Side-chain swaps in a minibinder against Bosea MutT

The target is MutT from Bosea sp. OK403, an 8-oxo-dGTP pyrophosphatase of the NUDIX family. The site in question combines part of a helix with neighbouring loops, and a 77-residue minibinder faces it with its second and third helices.

Target sequence: MILANETEMPEKVCPVVYRKVDGIPHLLAFQHPSGDYQFVKGTIQEGECHSTAALRELREESGLHPTQAARYLGQSQIGAPPLQWHFYAFLACHAPEQWKHRTEDDCGHTFSFFWHPLVRDLDHQWHLIFHEALQVIRRTL

Starting binder sequence: MSRRLRAEIAERLRRFLREAEAAGRDEERIDELQEELYDEINRLLAGGSGVTSEDIREVREAIQRAMLEAERRAAQR

Modelled complex:
Amino acid sequence: MILANETEMPEKVCPVVYRKVDGIPHLLAFQHPSGDYQFVKGTIQEGECHSTAALRELREESGLHPTQAARYLGQSQIGAPPLQWHFYAFLACHAPEQWKHRTEDDCGHTFSFFWHPLVRDLDHQWHLIFHEALQVIRRTL
Amino acid sequence: MSRRLRAEIAERLRRFLREAEAAGRDEERIDELQEELYDEINRLLAGGSGVTSEDIREVREAIQRAMLEAERRAAQR
Repeated sequence: MILANETEMPEKVCPVVYRKVDGIPHLLAFQHPSGDYQFVKGTIQEGECHSTAALRELREESGLHPTQAARYLGQSQIGAPPLQWHFYAFLACHAPEQWKHRTEDDCGHTFSFFWHPLVRDLDHQWHLIFHEALQVIRRTL
Repeated sequence: MSRRLRAEIAERLRRFLREAEAAGRDEERIDELQEELYDEINRLLAGGSGVTSEDIREVREAIQRAMLEAERRAAQR
């Protein structure tokens, strides 16, 4: 009876790290070893608080340890099948202009981090989910 | 984008509608078909030349329309 409505799909967090250059927001992005570009994102673990998941994914994928509280930007359906993504903004105070970070996943990947101007459209080599994510970020940041 | 790429994307979308109709109410299969559609179209775009921001927006809208149409056909049975 209590478990009859177990229809939950996995949900994602997107920790949006930004800084301003001459008043223009720039977003943290990275190049995957396969060559494609991405924003940080990850699956919320069962029972995990969403803001905790955002911090965890950011630390695991980028090595950043934000010193300021996250600002919730909102949620949106992304991808196919659509999954719920929750967006959190983190103002970067002391992040480098670029760096590399080795992840702890099964294969161990080294991601190369850089800053992407908010106003610059993504090209066709970014997966469509990140084109969708950028639209959410642009309207909420 | 090229006429050839546009035709390939259109054909892939039509195939999705046929496969989704054949899957009926099999939710697991529908989820698989949606994921396959998205992945294949993303691969087609990544391999294309002359793909503009407007092209990408049009393709994203076409994917959304195809998924909504599949839902509409299922609801009308």

On the target, one loop presents Gly79, Ala80 and Pro81. Another carries Asp121, His124 and His127 and leads into a helix bearing Leu128, Ile129, His131 and Glu132. All structures and binding effects here are computed, and experiments would be needed to confirm them. Each step makes its swaps in the running best, which at first is the starting binder.

1. Problem: Is the variant with p.Glu8Arg and p.Glu35Ala likely to gain or lose affinity? Solution: It is likely to gain affinity, and both swaps carry forward. Binder position 8, in helix 1, makes no lasting target contact with either side chain. Position 35, in helix 2, only grazes target Ala80 and Pro81 before and after. Removing a charge beside this nonpolar loop may help, but the contacts do not explain the gain, and neither swap can take sole credit.

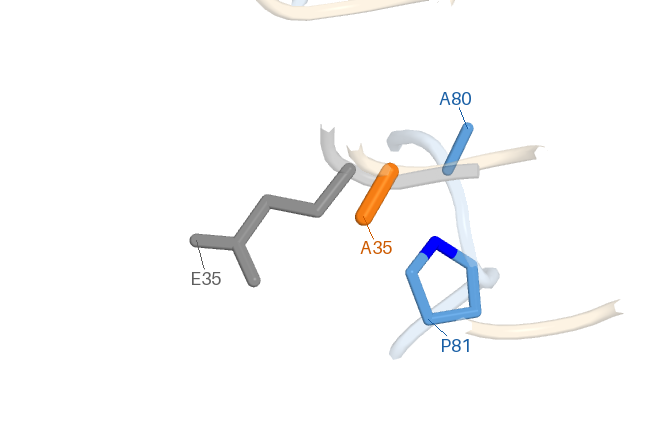
The p.Glu35Ala swap beside target Ala80 and Pro81, with the old side chain gray, the new one orange and target residues blue. Each close-up shows one of several predicted models, with close polar atoms joined by dashes; some don't hold up in repeat predictions, and the text doesn't count them.

2. Problem: Do p.Gln34Phe and p.Asn42Gly reduce binding to the target? Solution: Yes, predicted binding falls sharply, so neither is kept. In binder helix 2, Gln34 brushes target Ala80, Pro81 and Pro82. Asn42 rests against target His127 and Leu128, hydrogen bonding to the histidine and to the leucine's backbone. The variant cannot be placed reliably on the target. Glycine has no side chain for such bonds and can loosen a helix, though the bulky phenylalanine may also contribute.

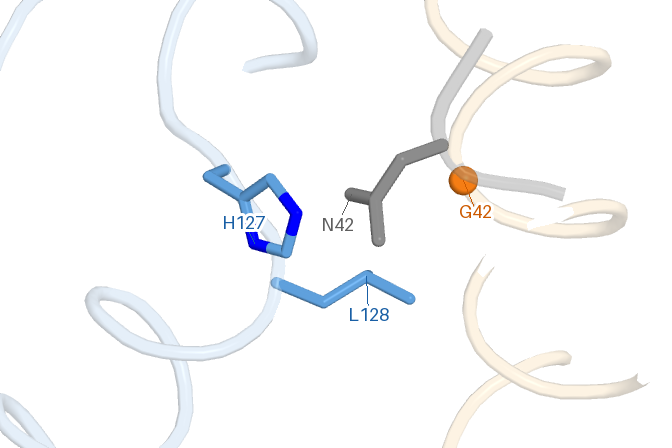
The p.Asn42Gly swap with target His127 and Leu128.

3. Problem: Do p.Glu28Val and p.Gln34Ala compromise binding relative to the running best? Solution: Yes, they are predicted to compromise it severely, and both are dropped. Binder Glu28 has no stable partner on the target, and Gln34 only skims the target's Ala80 loop, yet the variant has no dependable binding position. Such light contacts do not explain so large a loss. Valine's poor fit to helical structure could play a part, since both swaps lie in helix 2.

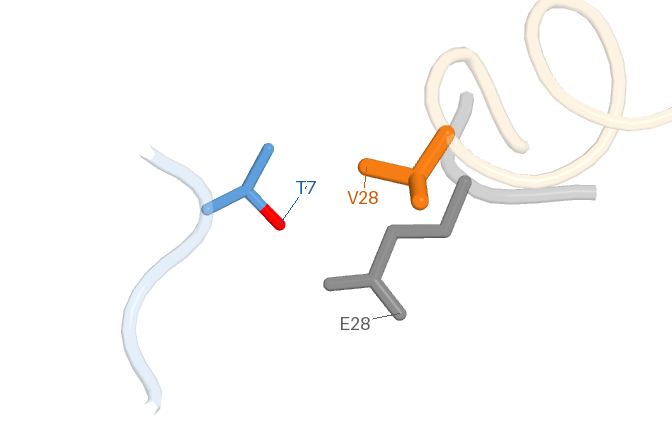
The p.Glu28Val swap near target Thr7, with the variant overlaid on the earlier design's pose.

4. Problem: Together, p.Asn42Gln and p.Arg60Lys would impair recognition of the target. True? Solution: True, modelled recognition is greatly impaired, and the running best stands. Binder Asn42 hydrogen bonds to target His127 and the Leu128 backbone, while Arg60, in helix 3, lies against target Leu128 and His131. After the swaps, the binder's placement is uncertain. Both changes look conservative, but glutamine's extra carbon may push its amide out of position. The lysine's share cannot be separated out.

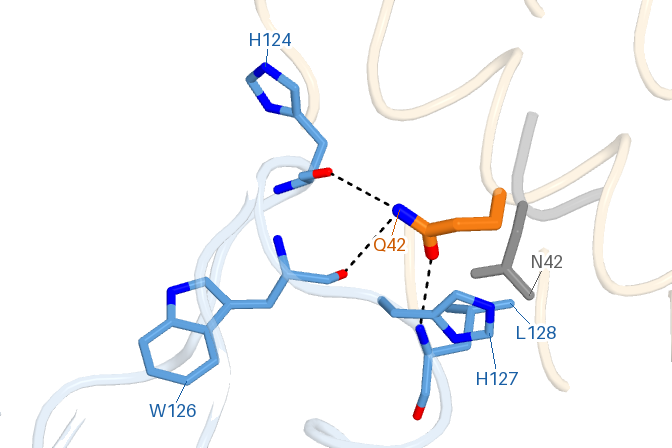
The p.Asn42Gln swap among target His124, Trp126, His127 and Leu128.

5. Problem: Could you check whether the version with p.Glu28Arg and p.Val51Gly is a better binder than the running best? Solution: It is predicted to be a poorer binder and is set aside. Binder Glu28 has no persistent target contact, whereas Val51, in the loop between helices 2 and 3, leans on target His124. No reliable complex emerges for the variant. Glycine plausibly gives up that packing and slackens the loop, although the charge reversal at 28 may matter too.

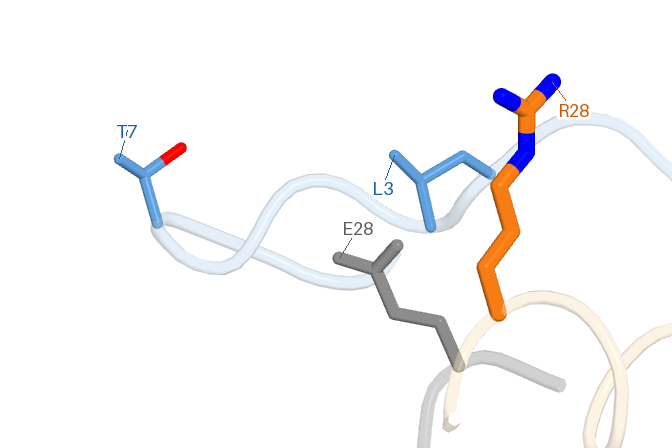
The p.Glu28Arg swap with target Leu3 and Thr7.

6. Problem: Does the variant with p.Ala35Leu and p.Asn42Tyr enhance binding? Solution: No, it greatly reduces predicted binding and is discarded. Binder Ala35 lightly meets target Ala80 and Pro81, and Asn42 makes its hydrogen bonds at target His127 and Leu128. With both side chains enlarged, the binder finds no convincing position. A tyrosine ring probably cannot reproduce the short amide's bonding geometry, but the leucine could also be at fault.

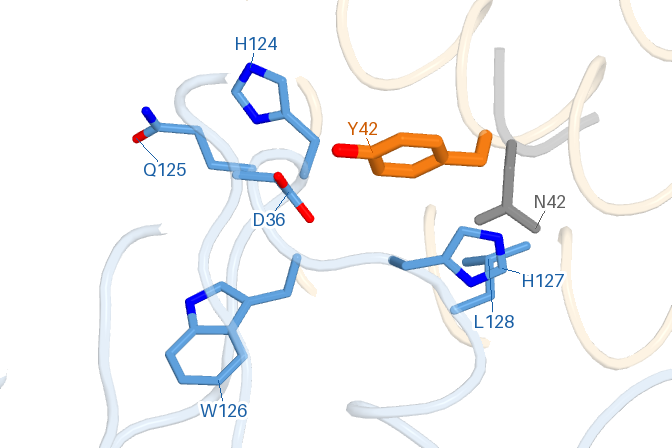
The p.Asn42Tyr swap with target residues including His124, Trp126, His127 and Leu128.

7. Problem: Is the p.Asn42Val variant likely to gain or lose affinity? Solution: It is likely to lose a great deal, so Asn42 stays. Valine is close to asparagine in size, but its side chain cannot hydrogen bond to target His127 or the Leu128 backbone, and the variant's docking is unresolved. This lone swap shows that binder position 42 matters in itself. A need for a short polar side chain would also fit the glycine, glutamine and tyrosine variants.

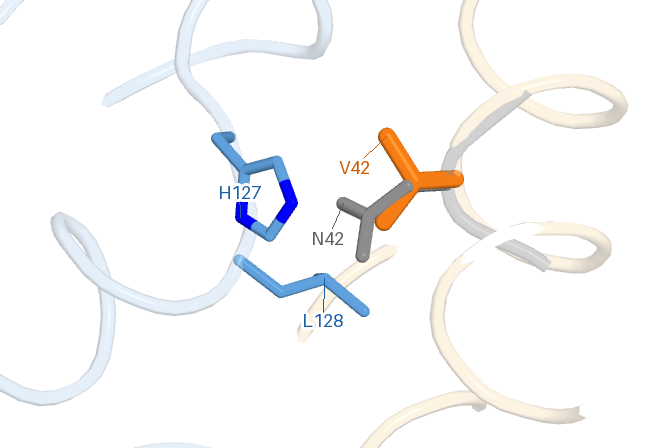
The p.Asn42Val swap by target His127 and Leu128, with the variant superimposed on the earlier design's pose.

8. Problem: Does p.Leu45Ala reduce binding to the target? Solution: Yes, computed binding drops steeply, and Leu45 is retained. This residue of binder helix 2 presses against target Leu128, a pairing that can shield both nonpolar side chains from water. The alanine variant has no well-defined place on the target. Its single methyl group is presumably too short to cover the target's leucine.

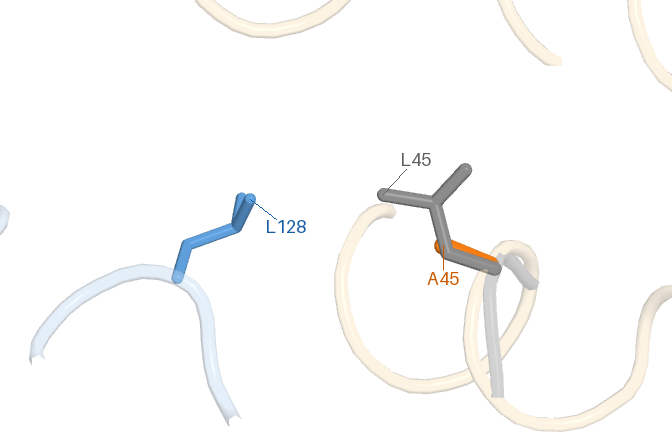
The p.Leu45Ala swap opposite target Leu128, with the variant overlaid on the earlier design's pose.

9. Problem: Does p.Asp39Glu compromise binding relative to the running best? Solution: No, it is a large predicted improvement and joins the running best. Asp39, in binder helix 2, makes no sustained contact with the target. Glu39 both lies against target His127 and hydrogen bonds to it. The charge is unchanged, so the likely explanation is reach: one more carbon brings the carboxylate within bonding distance of the histidine.

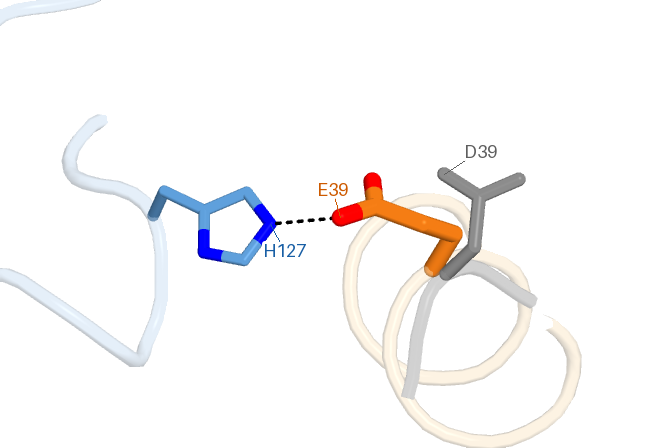
The p.Asp39Glu swap with target His127.

10. Problem: Together, p.Tyr38Asp and p.Ile41Val would impair recognition. True? Solution: True, recognition is expected to suffer badly, and neither swap is kept. Tyr38, in binder helix 2, spans the site, touching target Gly79, Ala80, His127, Leu128 and Ile129 and hydrogen bonding to Glu132. Binder Ile41 merely brushes target Leu128. The variant yields no trustworthy arrangement. Aspartate removes the ring and could repel Glu132, making it the likelier cause, though this pair does not isolate it.

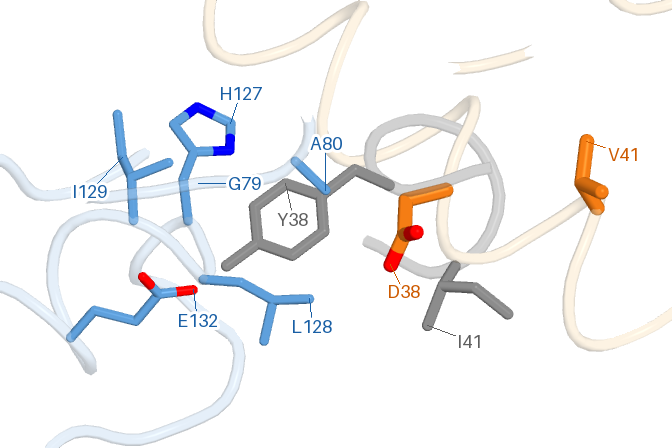
The p.Tyr38Asp and p.Ile41Val swaps with target Gly79, Ala80, His127, Leu128, Ile129 and Glu132.

11. Problem: Could you check whether the p.Gln34Ala version binds better than the running best? Solution: It is a poorer binder in the prediction, so Gln34 remains. In the running best, this binder glutamine now sits against target Ala80 and Pro81, whereas alanine only just reaches Ala80. The loss probably reflects reduced packing, a reminder that a polar side chain can supply useful contact surface.

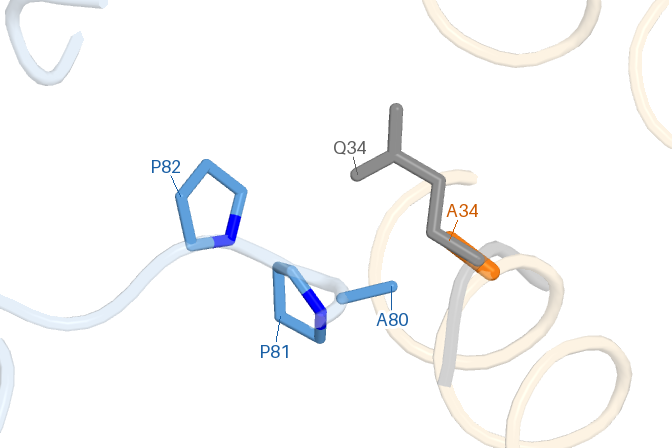
The p.Gln34Ala swap beside target Ala80, Pro81 and Pro82.

12. Problem: Does the p.Tyr38Met variant enhance binding? Solution: No, modelled binding is far weaker, and Tyr38 stays. The binder's tyrosine bridges the target's Ala80 loop and Leu128 helix, and with methionine there the complex cannot be modelled with confidence. Methionine is hydrophobic but has neither a flat ring nor a hydroxyl for target Glu132. Together with the aspartate variant, this suggests that the position needs tyrosine's shape, its hydrogen bonding, or both.

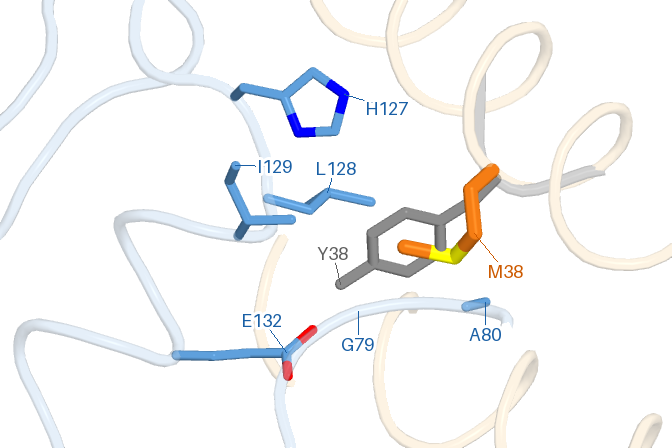
The p.Tyr38Met swap, overlaid on the earlier design's pose, with target Gly79, Ala80, His127, Leu128, Ile129 and Glu132.

13. Problem: Is the variant with p.Gln34Pro and p.Ser53Thr likely to gain or lose affinity? Solution: It is likely to lose heavily and is not carried forward. Binder Pro34 keeps contact with target Pro81 but loses Ala80, and binder Asp31 also comes away from Pro81. In helix 3, Thr53 still touches target Asp121 but lacks serine's hydrogen bond to it. Proline may distort helix 2, and threonine's methyl may turn its hydroxyl aside. Either could contribute.

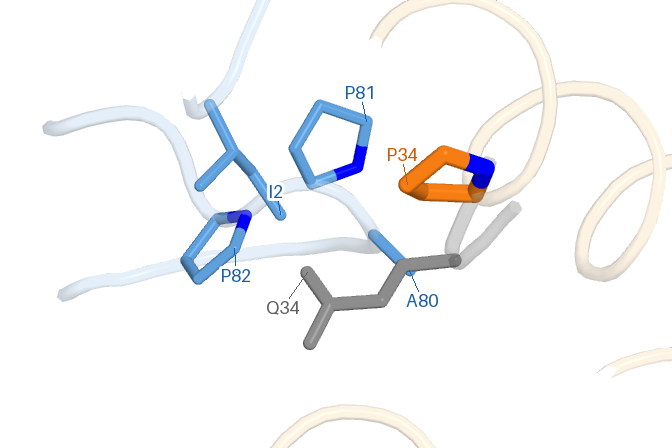
The p.Gln34Pro swap with target Ile2, Ala80, Pro81 and Pro82.

14. Problem: Do p.Asn42Gly and p.Ile56Leu reduce binding? Solution: Yes, the predicted reduction is large, leaving the running best unchanged. Binder Asn42 now touches target His127 and hydrogen bonds to the Leu128 backbone, while Ile56, in helix 3, nestles against target Asp123, His124 and His131. The variant's position is unsettled. The loss matches every other replacement of Asn42, although leucine's different branching could add to it.

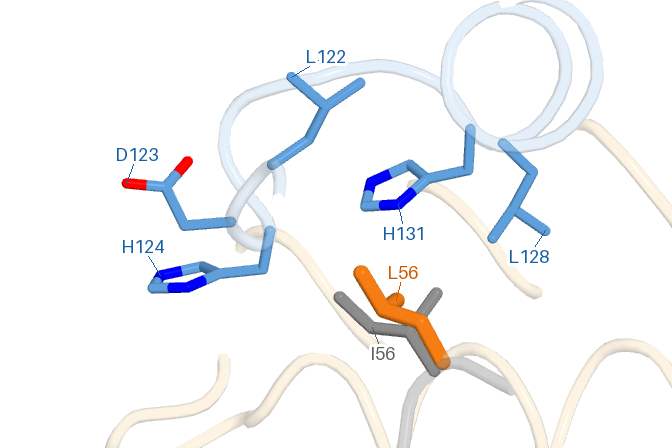
The p.Ile56Leu swap, superimposed on the earlier design's pose, with target residues including Asp123, His124 and His131.

15. Problem: Does p.Arg60Ile compromise binding relative to the running best? Solution: No, predicted binding improves greatly, and this variant becomes the running best. Binder Arg60 touches target Leu128 and hydrogen bonds to Gln135. Isoleucine gives up that bond and fits against target Leu128 and Glu132. Elsewhere, binder Tyr38 gains a hydrogen bond to the target's Ile129 backbone, and binder Met67 gains contact with target Pro82. A compact nonpolar side chain may let both helices seat more snugly, outweighing the lost bond.

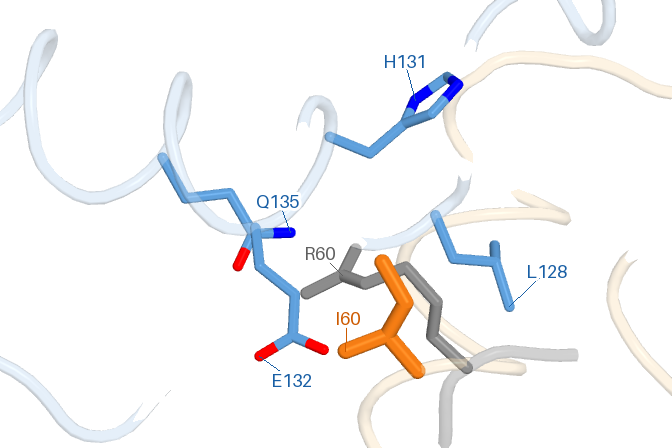
The p.Arg60Ile swap with target Leu128, His131, Glu132 and Gln135.

16. Problem: The swap p.Glu39His would impair recognition of the target. True? Solution: True, computed recognition is much worse, so Glu39 is retained. The binder's glutamate touches and hydrogen bonds to target His127, while histidine holds no regular contact with the target. As with the original aspartate, being polar is not enough. The position appears to need glutamate's combination of length and a carboxylate.

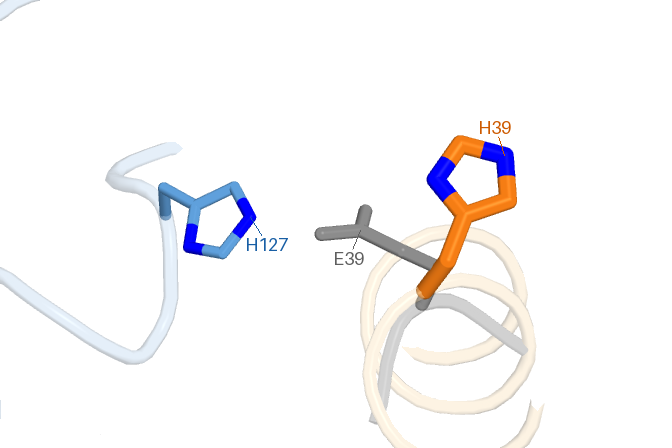
The p.Glu39His swap with target His127.

17. Problem: Could you check whether the p.Ala35Trp version is a better binder than the running best? Solution: It is expected to be poorer, and Ala35 stays. Despite its size, the binder's tryptophan only skims target Ala80 and Pro81, as alanine does. Binder Tyr38 even gains a hydrogen bond to the target's Leu128 backbone, so the contacts do not account for the decline. The extra bulk seems to find no useful packing here.

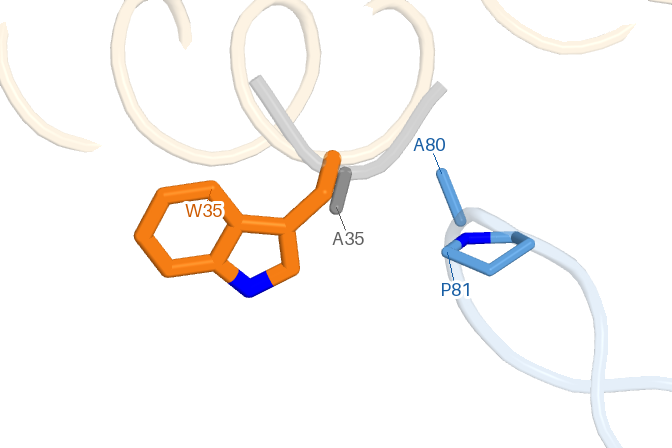
The p.Ala35Trp swap beside target Ala80 and Pro81.

18. Problem: Does the variant with p.Ser53Asp and p.Arg57Trp enhance binding? Solution: No, it strongly reduces predicted binding, and both swaps are dropped. In binder helix 3, Ser53 touches and hydrogen bonds to target Asp121, while Arg57 scarcely meets target Gln135. The variant lacks a credible bound arrangement. Aspartate would replace a hydrogen bond donor with a negative charge facing another, a plausible penalty, but the tryptophan's role remains open.

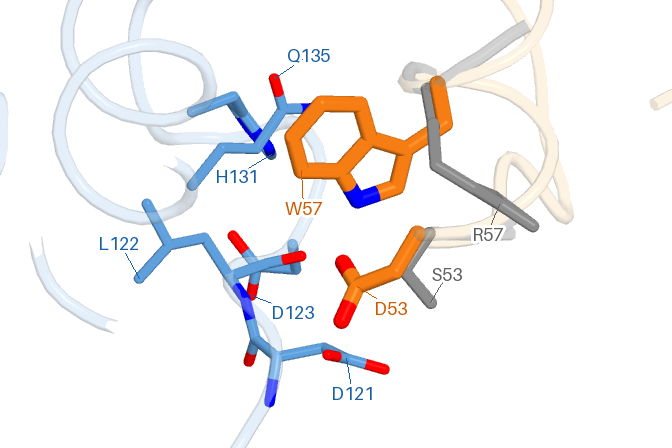
The p.Ser53Asp and p.Arg57Trp swaps, overlaid on the earlier design's pose, with target residues including Asp121, His131 and Gln135.

19. Problem: Is the p.Ile56Val variant likely to gain or lose affinity? Solution: Likely neither. Predicted affinity roughly holds, and the running best keeps Ile56. Both binder side chains rest against target His124 and His131. Valine preserves isoleucine's branching next to the backbone, which suggests that the extra carbon contributes little.

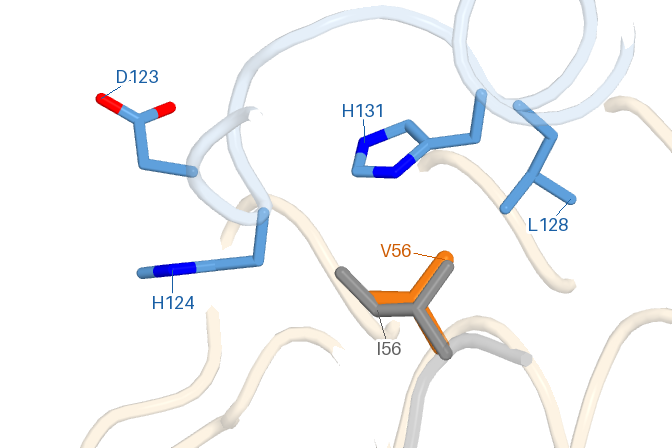
The p.Ile56Val swap with target Asp123, His124, Leu128 and His131.

The best design overall comes from step 15 and carries p.Glu8Arg, p.Glu35Ala, p.Asp39Glu and p.Arg60Ile. It is predicted to bind far better than the starting binder, and its interface is modelled with confidence.

Final binder sequence: MSRRLRARIAERLRRFLREAEAAGRDEERIDELQAELYEEINRLLAGGSGVTSEDIREVIEAIQRAMLEAERRAAQR

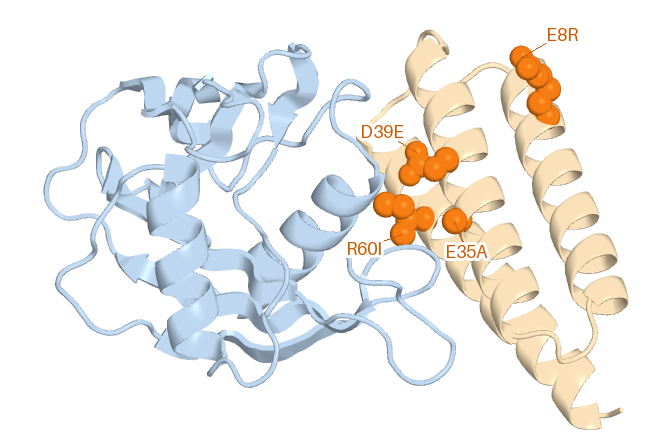
The whole final complex, with the target pale blue, the binder pale orange and the side chains that differ from the start as orange spheres.

The predictions favor a binder built around the target's His127 and Leu128. On binder helix 2, they favor tyrosine at 38 to span the site and hydrogen bond to target Glu132 and the Ile129 backbone, glutamate at 39 to reach His127, asparagine at 42 to bond to the Leu128 backbone, and leucine at 45 to cover that same residue. On helix 3, nonpolar isoleucine at 60 suits target Leu128 and its surroundings much better than arginine does.

Toward the edges, they favor glutamine at binder position 34 against target Ala80 and Pro81, a small residue at 35, and either isoleucine or valine at 56 against target His124 and His131. Binder Val51 and Ser53 also seem worth keeping, though that evidence comes only from paired swaps, and the separate value of Arg8 is unknown. The predictions argue against replacing Tyr38, Glu39 or Asn42, trimming Gln34 or Leu45, or adding bulk at 35. More tentatively, they discourage glycine or proline in helix 2 and a negative charge opposite target Asp121.